Q: The target is a metalloprotease from Arthrobacter: MKLIIFRGGGFAGMVARTELDAKSLPRDDAKTFASEIARANLRDEPPPVPEKSWPDAQHYELCLEESGPTLNVRYSEESLPEDVRLLMAWVDGRPERVESIGP

The starting design is a 92-residue minibinder: SKEQEEFNKEVEVLLDKFEKILKELEKSIRKLKYYTKKGDKKHARRKKKVVAFLKEFLQRAVRVINKKYSRMTPKQQRRFDKLKKRFEARLN

In silico complex, binder last:
């Protein structure tokens, strides 16, 4: 189980990438990771984007790799569910995460 | 030294992108001050969110570049030190 988070806006064409692999976690933290992913409910359609949004609003893409098909979901800052925000915050607190900056 | 050349090019790209986004942060801070003085609450709120996002993005970039610092050339290290100091001035 691997989660990849892309964060970007319309600025400079740059994307911050954060990756966390459950194999790099202690057993109990890997269980918590799976629970946070399940709570985020990434398999459902994302909520509707608000009728009005700013052109330079933040955008998020989450890519979940597991034994089955890879799941990709996209959110705007306005459409980001709280449980997805909490998942991303939990990942951001992990020293085992790999961060990069890309195009 | 092929690996070293590719690393140096990667670092140059990161420093160029860091500087570009830092310039965008500085511009956005100026626009935030402008809209705040005009009492334009709608544009001020939007620009405040943009400023917060750019700060978070650059903080992530600092962590990424810090992990590469010891392998960077002295010229690249000096460039990053200056950019980092300029960025930190905007955090206060």
């Amino acid at each position: 189980m691997k989660l990849i988070i892309f964060r970007g806006g319309g600025f400079a064409g740059m994307v911050a990438r954060t990756e966390l692999d459950a194999k790099s976690l202690p057993r109990d933290d890997a269980k918590t990771f799976a629970s946070e992913i399940a709570r985020a409910n990434l398999r459902d359609e994302p909520p509707p984007v608000p009728e009005k949004s700013w052109p330079d609003a933040q955008h998020y893409e989450l890519c979940l790799e597991e034994s089955g098909p890879t799941l990709n979901v996209r959110y705007s800052e306005e459409s980001l569910p709280e449980d997805v925000r909490l998942l991303m915050a939990w990942v951001d607190g992990r020293p085992e995460r790999v961060e990069s900056i890309g195009p | 030294s092929k690996e070293q050349e590719e690393f140096n090019k990667e670092v140059e790209v990161l420093l160029d992108k860091f500087e570009k986004i830092l310039k965008e942060l500085e511009k956005s801070i100026r626009k935030l001050k402008y809209y705040t003085k005009k009492g334009d609450k709608k544009h001020a709120r939007r620009k405040k969110k943009v400023v917060a996002f750019l700060k978070e993005f650059l903080q992530r970039a600092v962590r990424v570049i810090n992990k590469k610092y010891s392998r960077m050339t002295p010229k690249q290290q000096r460039r990053f030190d200056k950019l980092k100091k300029r960025f930190e001035a905007r955090l206060n």

Where do they meet?

A: Two binder helices lie against the target's strands and loops. They cover a nonpolar patch of target residues F11, A12, M14 and I101, and reach a loop bearing W54 and D56 and a charged cluster of R7, D92, R97 and E99. All structures and binding effects here are computed from modelled interfaces, not measured.

Q: Call the best design so far the parent, with each mutation made on it. Binder K42 rests against target W54. Does K42Y cost any predicted binding?

A: No cost; predicted binding holds, and the parent stays. The tyrosine finds no steady partner, which suggests that the lysine's contact contributes little.

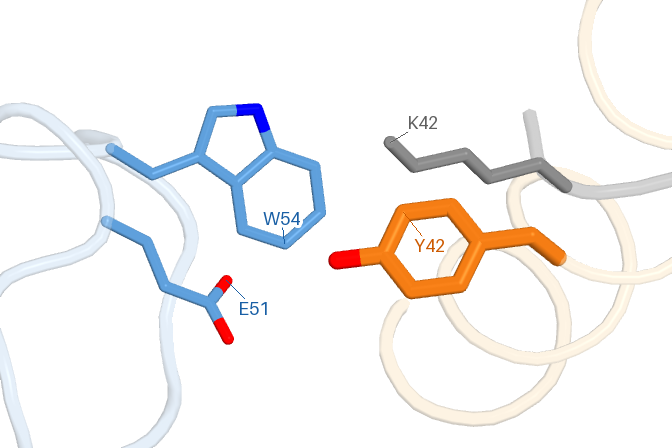
K42Y near target E51 and W54, with the old side chain gray, the new one orange and target residues blue. The close-ups each come from a single predicted structure, whose polar contacts are dashed; the text goes by what most predictions agree on, which may be fewer bonds.

Q: Binder R46 touches target W54 and forms a salt bridge with D56. Does R46H hurt binding?

A: No, it is predicted to help, and this variant becomes the parent. Histidine lies against both target residues and hydrogen-bonds to each. Its compact polar ring probably fits this loop better than a long, flexible arginine.

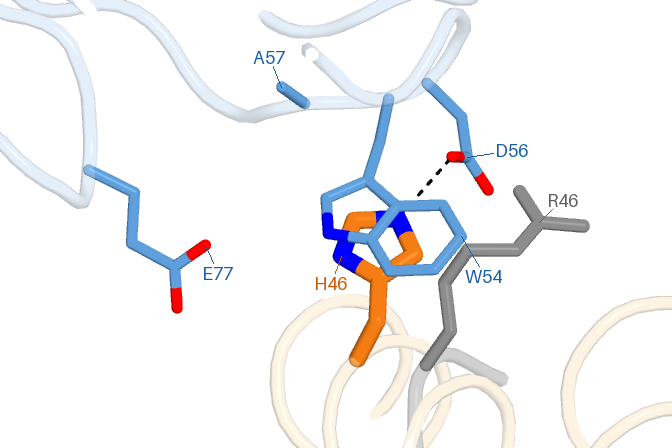
R46H beside target W54, D56 and A57.

Q: Binder K42 now sits near the like-charged target K52 while touching W54. Does the K42E variant bind more tightly or more loosely than the parent?

A: Neither; it is predicted to bind about as well, so K42 stays. Glutamate keeps the W54 contact and removes the pairing of positive charges, which apparently carries little penalty.

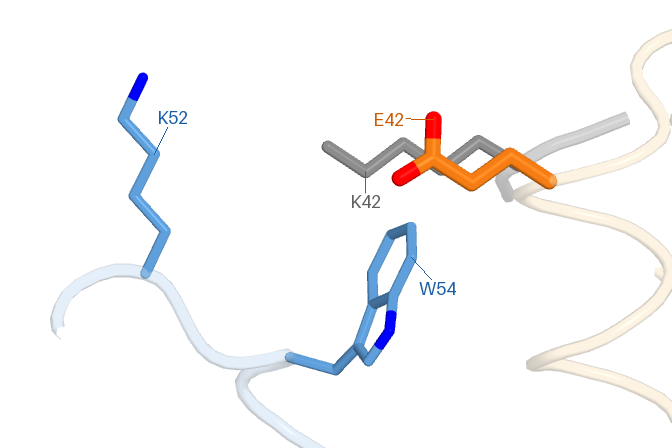
K42E beside target K52 and W54.

Q: Binder R63 makes a salt bridge with target E99, close to target R97. Is R63K an upgrade or a downgrade?

A: A large predicted downgrade, so R63 stays. Lysine loses the bridge but remains near R97, and binder E56 now approaches the like-charged target D92. Arginine's longer reach and broad charged tip probably engage E99 in a way that lysine cannot, despite their equal charge.

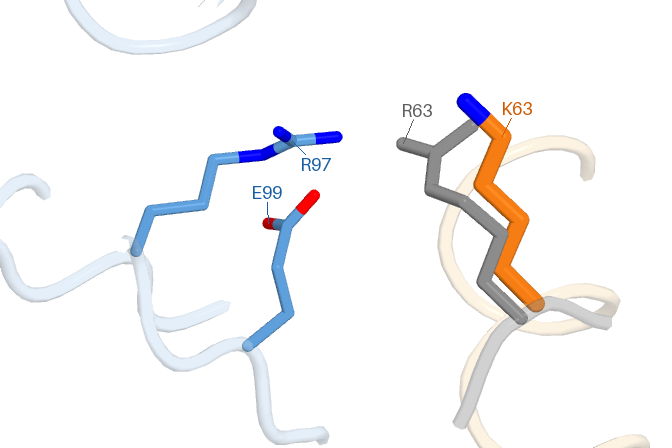
R63K with target R97 and E99.

Q: Binder K17 leans on target M14. Does K17W leave affinity intact?

A: Yes, predicted affinity is intact, and the parent is unchanged. Tryptophan touches target A12 as well as M14, while binder A61 loses contact with target I101. The gain and the loss may offset each other.

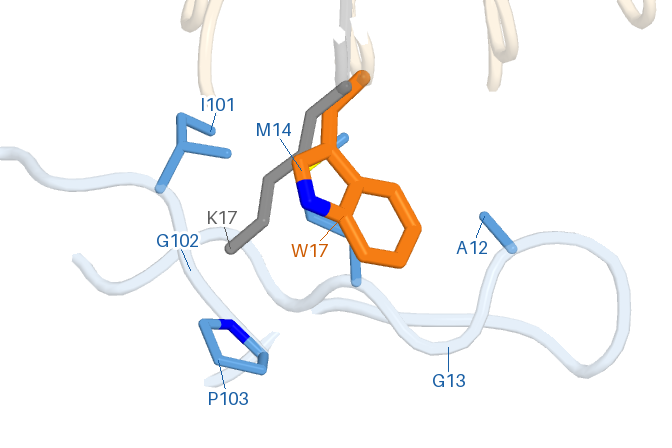
K17W near target A12, M14 and I101.

Q: Binder H43 touches target W54. Does H43L cost anything in binding?

A: No, binding holds in the prediction, and H43 stays. Leucine meets the same tryptophan, suggesting that this contact needs some surface to lean on rather than histidine's polar atoms.

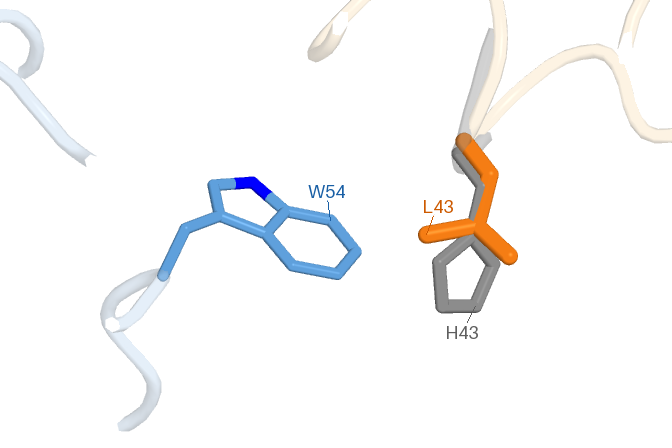
H43L beside target W54.

Q: Binder K47 forms a salt bridge with target D56. Does K47R hurt binding?

A: No, predicted binding is essentially unchanged, and K47 stays. Arginine preserves the bridge, so either positive side chain seems to serve here. Binder H46 loses its hydrogen bond to target W54 without an evident penalty.

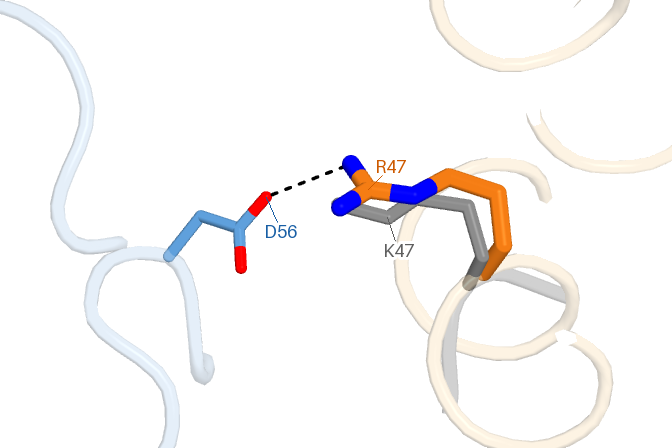
K47R with target D56.

Q: Binder K49 lies against target E77 and forms a salt bridge with it. Is binding tighter or looser with K49I?

A: Neither; the variant is expected to bind about as well, and is not adopted. Isoleucine still touches E77 but cannot pair with its charge, and binder F53 loses a contact with target F11. The bridge may be worth little, as is common when water competes for both charges.

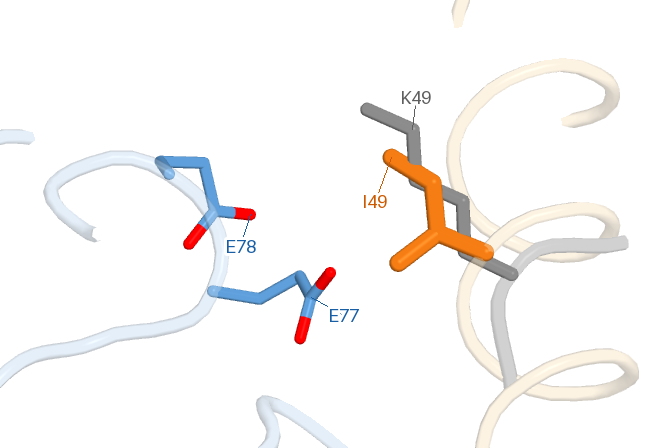
K49I near target E77 and E78.

Q: Back to binder K17, which rests on target M14. Is K17G an upgrade or a downgrade?

A: A predicted upgrade, and it joins R46H in the parent. Glycine only grazes M14, while binder V13 gains a contact with target P103. Removing the side chain may let the helix settle against the target. Losing the charge alone is a weaker explanation, since neutral but bulky tryptophan brings no gain.

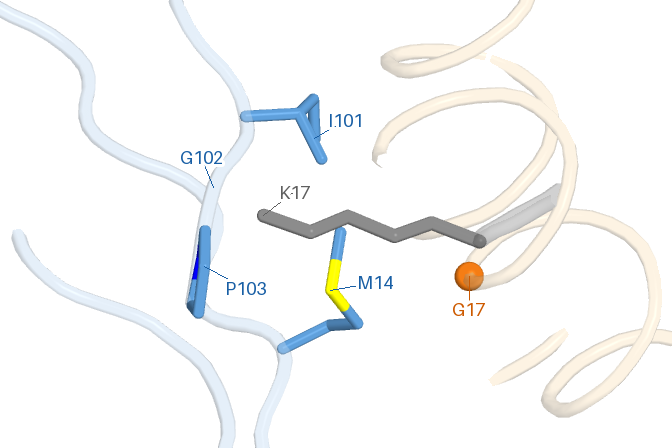
K17G near target M14, I101 and P103.

Q: Binder R60 forms salt bridges with target D92 and E99, and lies against the like-charged target R7. Does R60D leave affinity intact?

A: No, predicted affinity drops sharply, so R60 stays. Aspartate pairs with R7, but gives up both original bridges and puts a negative charge near E99. The two acids appear to matter more than the neighboring arginine in deciding which charge belongs here.

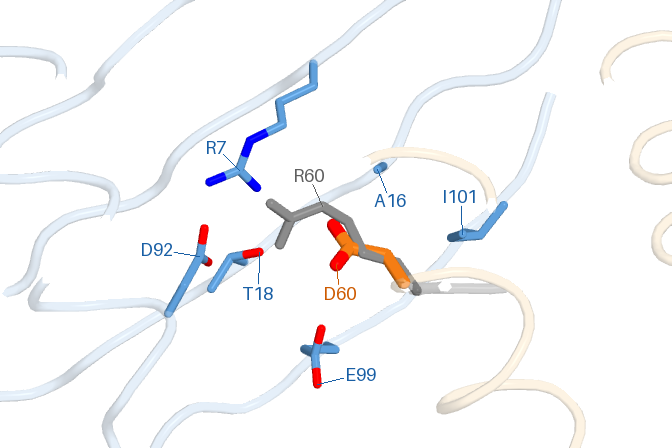
R60D among target R7, D92 and E99.

Q: Binder H46 nestles against target W54 and D56, hydrogen-bonding to both. Does H46V cost any binding?

A: Yes, predicted binding weakens, and H46 is retained. Valine makes no lasting target contact, and binder K42 and H43 also lose touch with W54. Short and nonpolar, it probably lacks both the reach and the hydrogen-bonding groups to hold this loop.

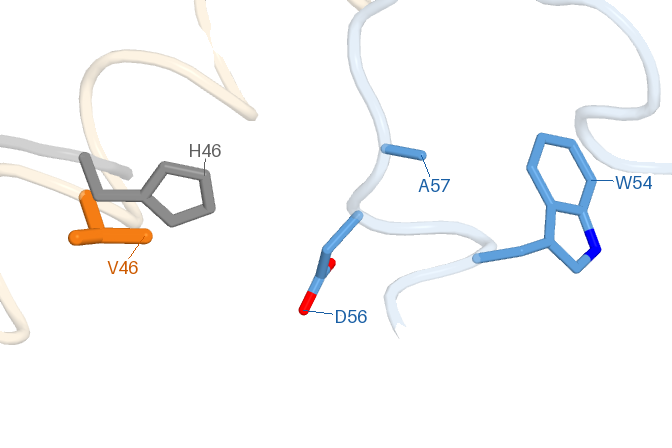
H46V near target W54, D56 and A57.

Q: Binder E24 rests against target F11. Does E24N hurt binding?

A: No, computed binding is about the same, and E24 stays. Asparagine also touches F11, so the contact seems not to depend on a negative charge.

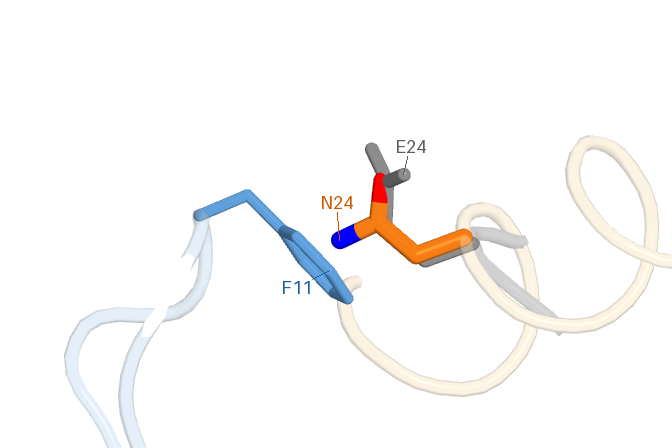
E24N beside target F11.

Q: Binder K20 touches target A12. Does the K20E variant bind more tightly or more loosely than the parent?

A: Neither; it is modelled as binding about equally, and K20 stays. Glutamate keeps the contact. Alanine offers no charged partner, which may explain why reversing the charge matters so little.

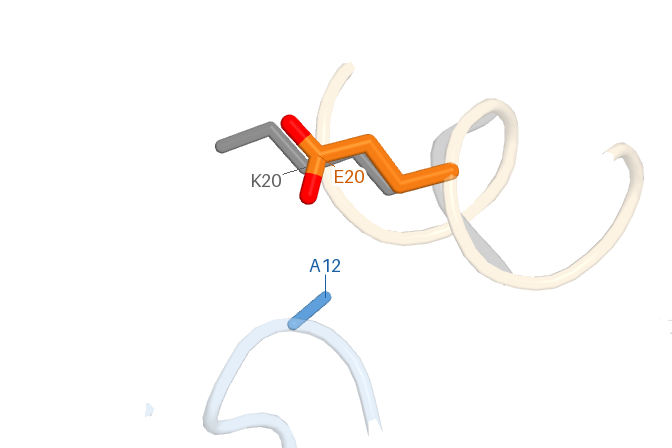
K20E beside target A12.

Q: Binder L14 sits against target I101. For binding, is L14K an upgrade or a downgrade?

A: Neither; the prediction is a sideways move, and L14 stays. Lysine still touches I101 and adds a hydrogen bond to its backbone, but binder F57 loses its own contact with I101. The new bond may simply compensate for lost nonpolar packing.

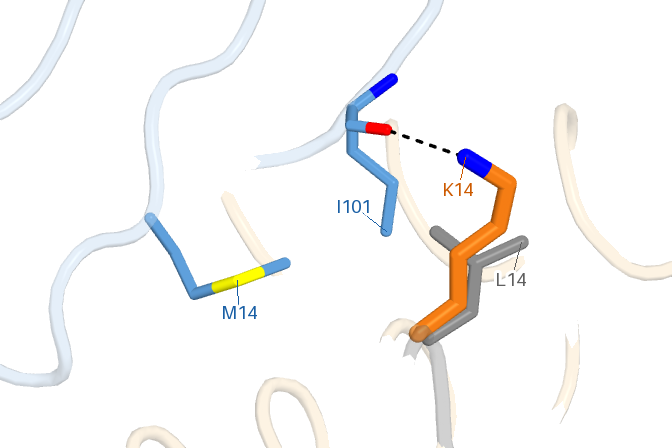
L14K with target M14 and I101.

Q: Binder K42 still leans on target W54. Does K42F leave affinity intact?

A: Yes, predicted affinity is preserved, and the parent stays. Phenylalanine touches both target K52 and W54, but the wider contact brings no evident benefit.

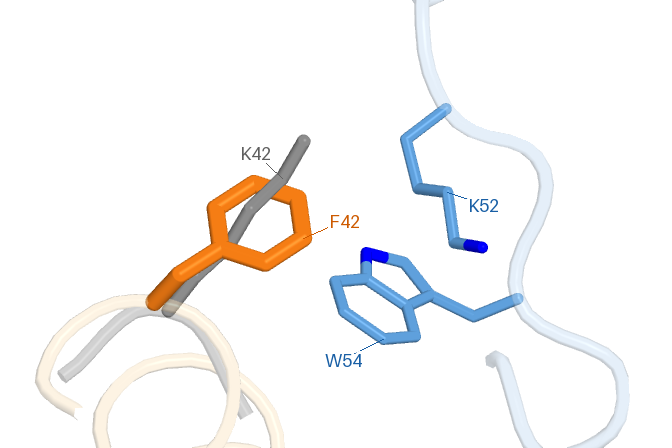
K42F near target K52 and W54.

Q: Binder F53 spreads across target R7, G8, Q58 and Y60. Does F53T cost anything in binding?

A: No cost is predicted, though F53 stays. Threonine keeps Q58, picks up target F11 and loses the rest. The contacts do not explain why so large a ring can be replaced without penalty.

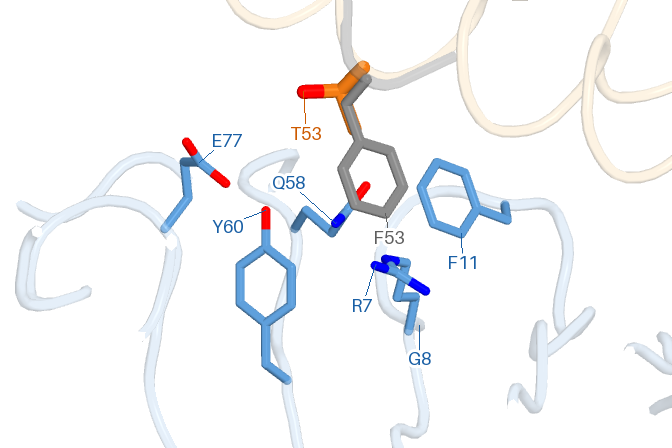
F53T among target R7, G8, F11, Q58 and Y60.

Q: K42Y returns, now on the parent carrying K17G/R46H, where binder K42 touches target W54. Does it hurt binding here?

A: No, predicted binding is again essentially unchanged, and K42 stays. This time tyrosine reaches target K52 and W54. With positive, negative and aromatic side chains all faring alike, this position seems to contribute little.

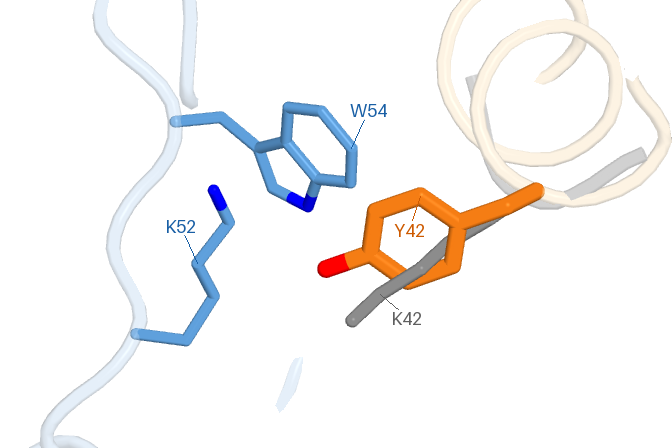
K42Y beside target K52 and W54.

Q: Binder V13 touches target P103. Does V13Y make binding tighter or looser?

A: Neither; the variant is expected to match the parent, which keeps V13. Tyrosine extends over target M14, G102 and P103. The added contacts may be too superficial to strengthen the interface.

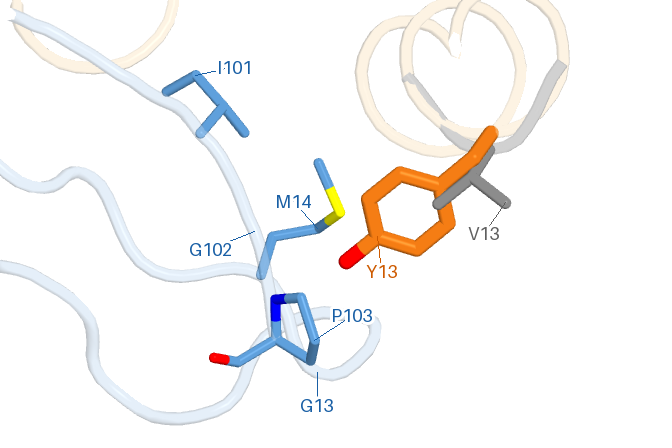
V13Y near target M14, G102 and P103.

Q: Binder L54 lies against target F11. Is L54K an upgrade or a downgrade?

A: Neither; it is a sideways move in the prediction, and L54 stays. Lysine keeps the contact, probably through the hydrocarbon part of its side chain. The hydrogen bond from binder H46 to target W54 disappears, again with no apparent cost.

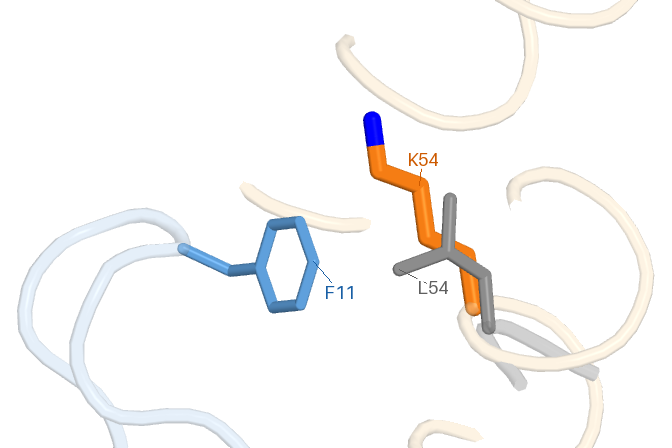
L54K beside target F11.

Q: Which design comes out best overall?

A: The K17G/R46H variant, which is predicted to bind far better than the starting design and has a confidently modelled interface. Its sequence is: SKEQEEFNKEVEVLLDGFEKILKELEKSIRKLKYYTKKGDKKHARHKKKVVAFLKEFLQRAVRVINKKYSRMTPKQQRRFDKLKKRFEARLN

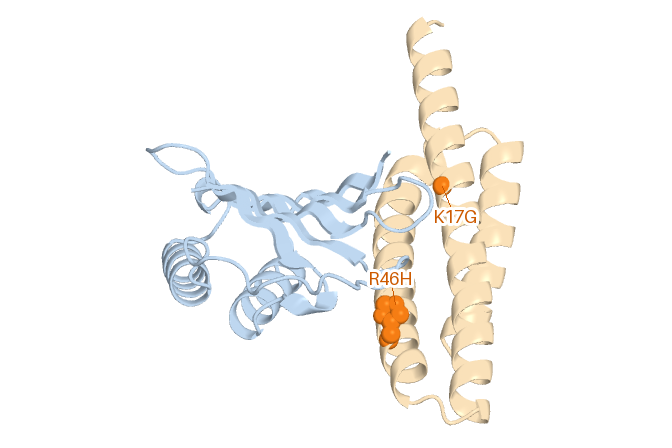
The whole final complex, with the target pale blue, the binder pale orange and the K17G/R46H mutations as orange spheres.

Q: What does this target want from a binder?

A: The predictions favor arginine at binder positions 60 and 63, the first pairing with target D92 and E99 and the second with E99. At position 46 they favor histidine over arginine or valine, probably because it combines close packing on target W54 and D56 with a hydrogen bond to D56; its bond to W54 appears dispensable. At position 17, facing target M14, they favor glycine over a long or bulky side chain.

Binder I21, V50, F57, A61 and V64 supply nonpolar contacts around target F11, M14 and I101, though no variant tests them directly. Binder positions 13, 14, 20, 24, 42, 43, 47, 49, 53 and 54 tolerate the single mutations tried, which does not show that they would tolerate them together.

The changes to avoid, by these predictions, are an acid at 60, even the conservative lysine at 63, and a short nonpolar residue at 46. Adding aromatic rings at 13, 17 or 42 can enlarge the contact, but brings no predicted gain in binding.